Student: A tryptophan at the very end of the target's chain sits in this binding site. The target is a nuclear transport factor 2 family protein from Trichocoleus, possibly just one domain of it: MNTHLTVARQYLSALERGVGRDELATFFTDDVVQEEFPNRLVPNGATRDLNALLEGNERGKQIMARQYYNITNIVEASDLVVLEVQWSGTLAHAVGPLAAGDTMHARFAVFLEFRDGKISAQRNYDCFEPW

The starting design is a 94-residue minibinder: MEIREKFGFKDVESDEELEKELREFVEKVFKNVFGEDYKNEKLTWDEFAILMLGHPFPGGDHLSLLKAVNAAKEKKGSEVLPTADEIVDVLMNL

How do they meet?

Tutor: Every structure and binding outcome here is a computational estimate, and none has been measured. The binder's third helix lies against the target's tryptophan, W131, along with P43, R59, I63 and the V95 to P97 loop. Its fourth helix meets target R59, Q62 and H93 to G96, while binder N32 reaches target N44. Each round mutates the best design so far, the baseline, and is compared with it.

Student: What happens with L53R, D61Q, H62Q and K67R together?

Tutor: Predicted affinity falls sharply, and no reliable bound arrangement emerges. In the baseline, binder L53 rests on target I63 and V95, D61 hydrogen-bonds to target Q62, H62 lies against target R59, and K67 grazes target H93. An arginine at 53 could be unwelcome between hydrophobic residues and near R59, but four simultaneous mutations leave the cause open.

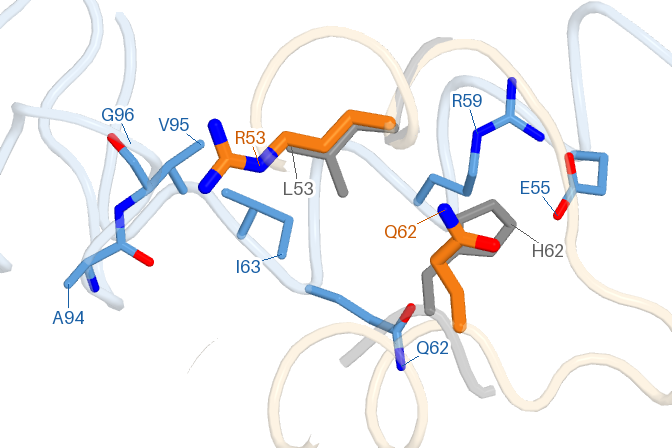
L53R and H62Q, laid onto the earlier pose near target R59, Q62, I63 and V95, with old side chains gray, new ones orange and target residues blue. The close-ups each come from a single predicted structure, whose polar contacts are dashed; a bond that most other predictions lack is treated as absent in the text.

Student: And L53E alone?

Tutor: Predicted affinity is lower. The glutamate keeps the backbone hydrogen bond to target R59 and still touches target I63, but loses V95. That patch seems to prefer hydrocarbon to charge, so the starting design remains the baseline.

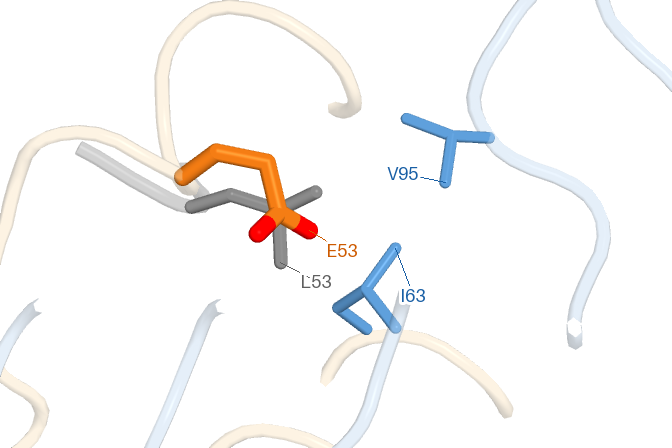
L53E beside target I63 and V95.

Student: How about A49G, G54S, H62D and L63I?

Tutor: Predicted affinity rises, and this becomes the baseline. Binder D62 lies against target R59 as the histidine does, but its negative charge adds a salt bridge. S54 reaches target V42, where glycine only brushes R59. Binder I63 keeps target H93 and adds target Q62, while position 49 still only skims target V95 and G96. Elsewhere, binder M52 gains a backbone hydrogen bond to R59 and L53 meets target L41, though D61 loses its bond to Q62. The salt bridge is a plausible contributor, but the credit belongs to the set.

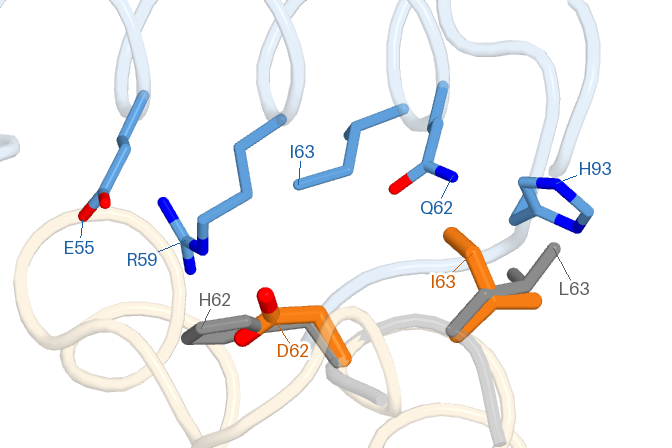
L63I and H62D with target E55, R59, Q62, I63 and H93.

Student: What do I50Q and K73E do?

Tutor: They bring a large fall in predicted affinity. Binder I50 fits against target L41, P97 and W131; glutamine hydrogen-bonds to W131 and keeps L41, but lets go of P97. Binder K73 donates a hydrogen bond to the target's G96 backbone, which glutamate cannot do. N32 also stops resting on target N44. Either mutation could be responsible, and the new hydrogen bond evidently does not compensate.

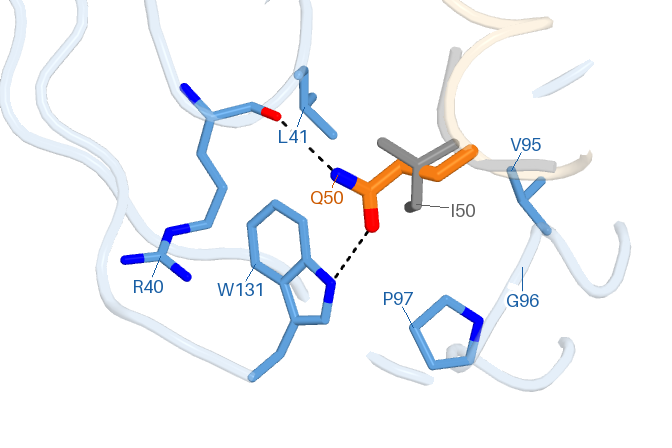
I50Q among target L41, P97 and W131.

Student: What about N32S, on the second helix?

Tutor: Predicted affinity is essentially unchanged, and the baseline stays. Serine keeps the backbone hydrogen bond to target N44 while giving up the asparagine's other hydrogen bond and its packing there. Those extra contacts appear to be worth little.

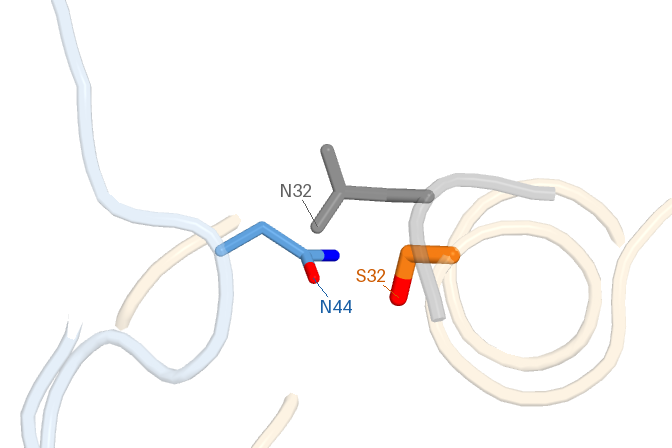
N32S next to target N44.

Student: Where do P56Q and L66K lead?

Tutor: To much lower predicted affinity, with no dependable model of the complex. In the baseline, binder P56 sits in a loop, just touching target R59, and L66 covers target H93 and V95. Lysine may bring charge into a nonpolar contact, and removing proline may loosen the loop, but the two effects cannot be separated.

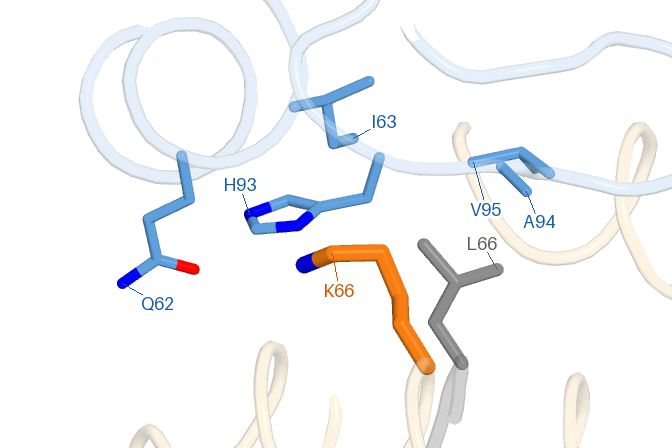
L66K near target H93, A94 and V95.

Student: And D46E, which keeps the charge?

Tutor: Predicted affinity falls. Both acids lie on target G96 and P97, but with the longer one, binder I50 shifts onto G96 and away from P97 and W131. Binder N32 also loses its packing against target N44. One extra methylene may be enough to change how the third helix sits, so aspartate stays.

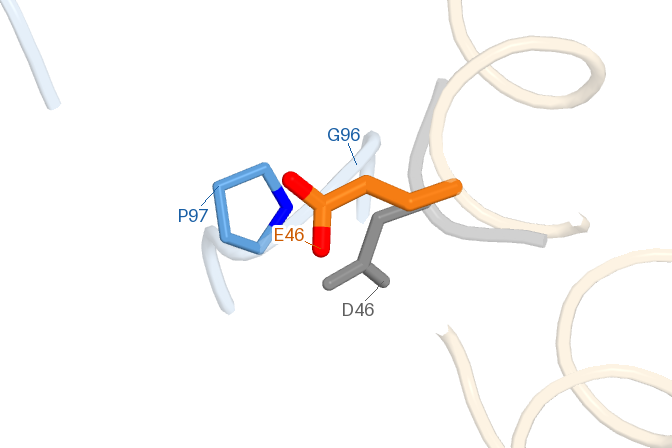
D46E against target G96 and P97.

Student: What comes of D46L with G49N?

Tutor: Predicted affinity is far lower, and the binder finds no convincing placement. Binder D46 and G49 both face the target's V95 to P97 loop. Larger side chains might crowd that close approach, though there are no trustworthy new contacts to confirm it.

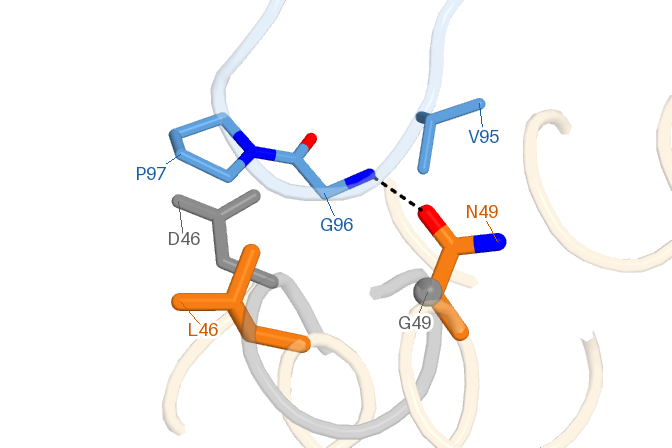
D46L and G49N facing target V95, G96 and P97.

Student: How does the design fare with I50V, L53A, P56S and L66I?

Tutor: Its predicted affinity is lower. Binder V50 retains target L41 but no longer reaches P97 or W131. A53 keeps its backbone bond to target R59 while losing L41, I63 and V95. Binder I66 trades target H93 and V95 for target I63. S56 gains a hydrogen bond to R59, and N32 loses some of its hold on target N44. The likeliest reading is that too much hydrophobic contact disappears.

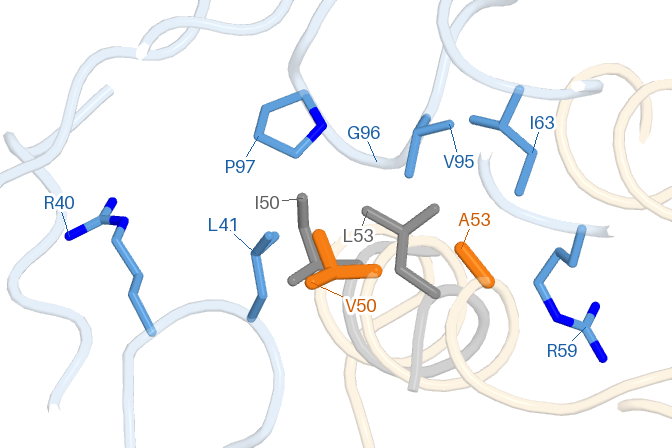
I50V and L53A with target L41, R59, I63, V95 and P97.

Student: And P56M with L66A?

Tutor: Predicted affinity falls steeply. Binder M56 makes fuller contact than proline, against target E55 and R59, but A66 leaves target H93 and V95 and scarcely reaches A94. Binder M52 also loses its backbone bond to R59. Uncovering V95 may be costly, although the altered loop could share the blame.

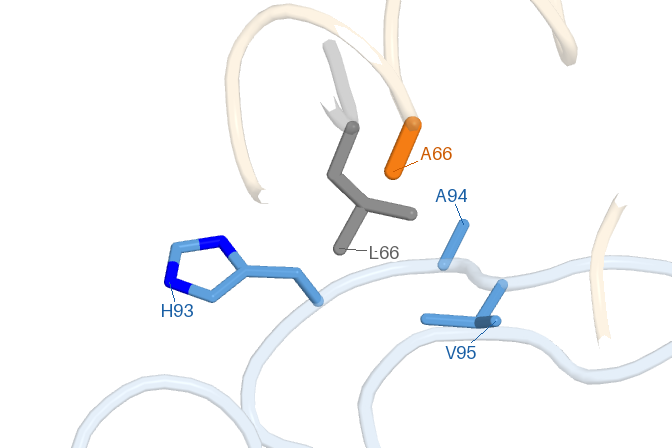
L66A beside target H93, A94 and V95.

Student: What is the result of I50Y, S54E, G60Y and K73F?

Tutor: Far lower predicted affinity, without a credible bound structure. All four enlarge the binder. Tyrosine may not fit where I50 meets target L41, P97 and W131, nor glutamate where S54 meets target V42. Phenylalanine cannot make K73's hydrogen bond to target G96, and loop residue G60 has no consistent contact to begin with. No single culprit can be picked out.

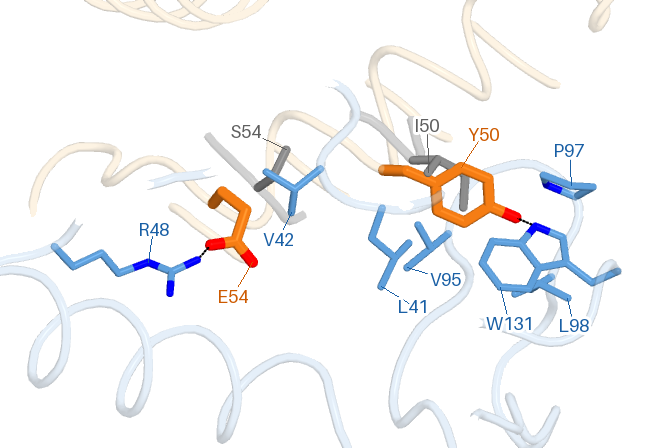
I50Y and S54E near target L41, V42, P97 and W131.

Student: Suppose the mutations are L51F and M52F?

Tutor: Then predicted affinity falls. Binder F51 lies on target P43 just as leucine does, but F52 lacks the methionine's backbone bond to target R59. Binder L53 also leaves target L41, and N32 loses part of its contact with target N44. Two adjacent rings may nudge the helix out of position.

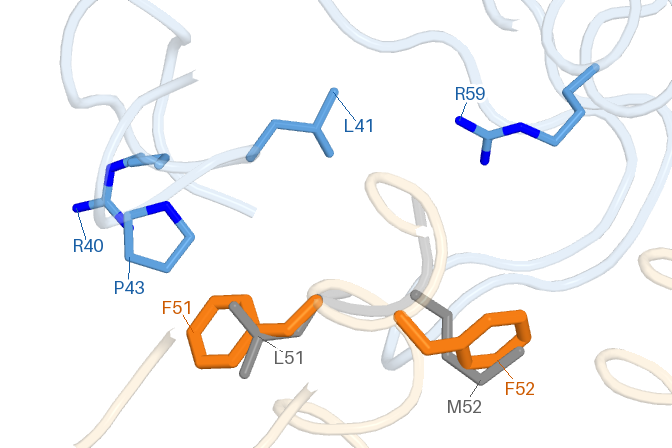
L51F and M52F with target R40, L41, P43 and R59.

Student: What does L51K do by itself?

Tutor: Predicted affinity is much lower. Lysine abandons target P43, and binder N32 loses all its contacts with target N44. Binder W45 picks up target G96, and D46 gains a salt bridge to target R40 and a hydrogen bond to W131, suggesting a shifted binder. The proline's ring apparently wants a nonpolar partner, and the new bonds are no substitute.

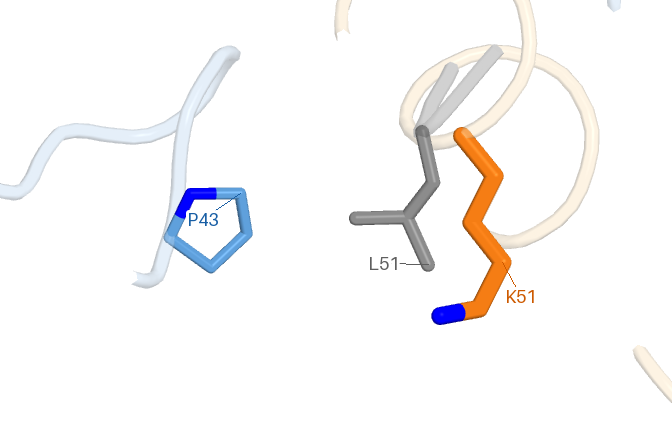
L51K next to target P43.

Student: What about L53M, P56A, G60L and L66A?

Tutor: Predicted affinity falls a long way, and the binder's position becomes uncertain. These replace L53 against target L41, I63 and V95, shrink L66 over target H93 and V95, and remove the loop's proline and glycine. Both variants with A66 fare badly, but both also change P56, so alanine's role remains an inference.

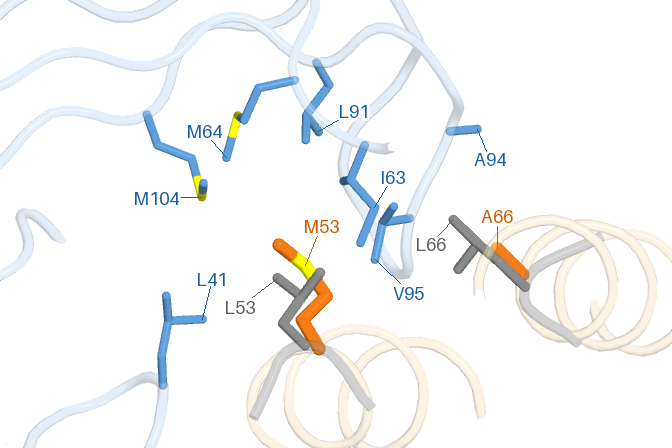
L53M and L66A among target L41, I63, A94, V95 and M104.

Student: And M52L?

Tutor: Predicted affinity is higher, so L52 is carried forward. Its own contact, the backbone bond to target R59, is unchanged. Its neighbours make the gains: binder L53 reaches target M104, S54 hydrogen-bonds to the target's L41 backbone, and H55 adds a backbone bond to R59. N32 gives up some contact with target N44. Leucine perhaps seats the end of the helix better, an indirect effect.

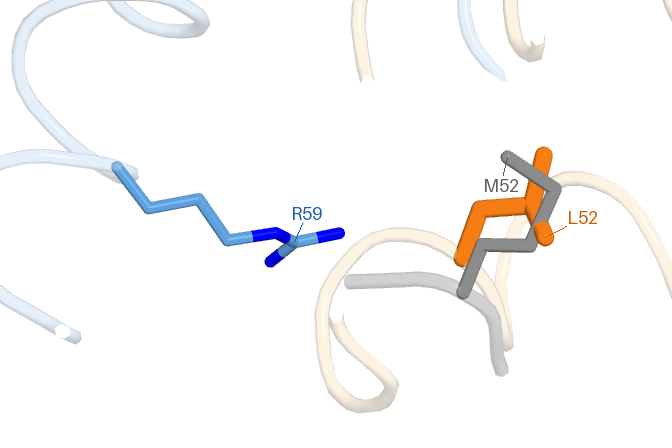
M52L beside target R59.

Student: What happens with L53I and L66F?

Tutor: Predicted affinity rises, and both join the baseline. Binder I53 keeps target L41, V95 and the backbone bond to R59, but releases target I63 and M104. Binder F66 stays on V95 and extends to target I63, which the leucine there misses. The ring may cover what isoleucine vacates, though neither mutation is tested alone.

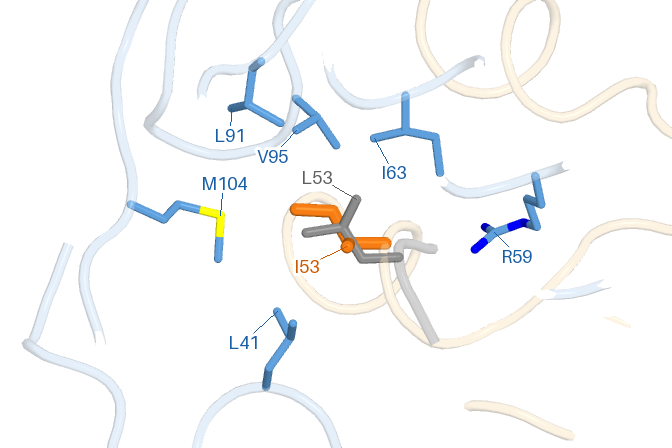
L53I with target L41, R59, I63, L91, V95 and M104.

Student: Which design is best overall?

Tutor: That one, carrying A49G, M52L, L53I, G54S, H62D, L63I and L66F. Its modelled interface is confident, and its predicted affinity is far higher than at the start: MEIREKFGFKDVESDEELEKELREFVEKVFKNVFGEDYKNEKLTWDEFGILLISHPFPGGDDISLFKAVNAAKEKKGSEVLPTADEIVDVLMNL

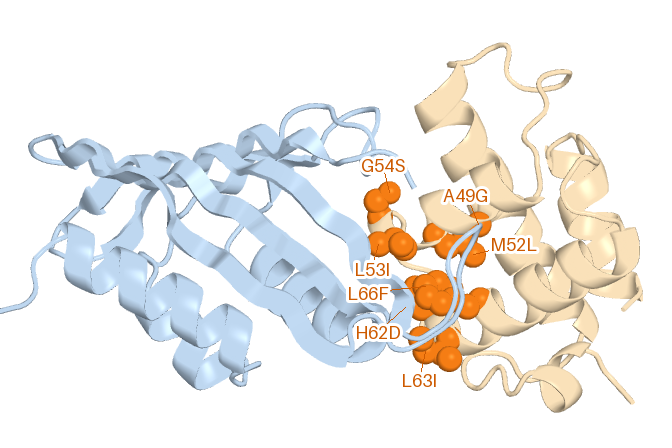
The whole final complex, with the target pale blue, the binder pale orange and side chains that differ from the start as orange spheres.

Student: So what does this target want from a binder?

Tutor: The predictions favor hydrophobic side chains of well-matched size: isoleucine at binder position 50 for target P97, L98 and W131, leucine at 51 for P43, and isoleucine at 53 paired with phenylalanine at 66 for L41, I63 and V95. Leucine at 52 seems to help its neighbours settle.

Around that core, they favor binder D62 and the backbone of 52, 53 and 55 engaging target R59, a small serine at 54 by target L41 and V42, and binder I63 on target H93. Binder D46, N70 and K73 line the target's A94 to P97 loop, while position 32 tolerates serine.

They disfavor charge at 51 or 53 and a longer acid at 46. Less certainly, because the mutations come in groups, they disfavor shrinking 50 or 66, adding bulk beside target G96, and replacing binder P56 or K73. An added hydrogen bond or salt bridge does not rescue any design here that gives up that hydrophobic core's hold on the target.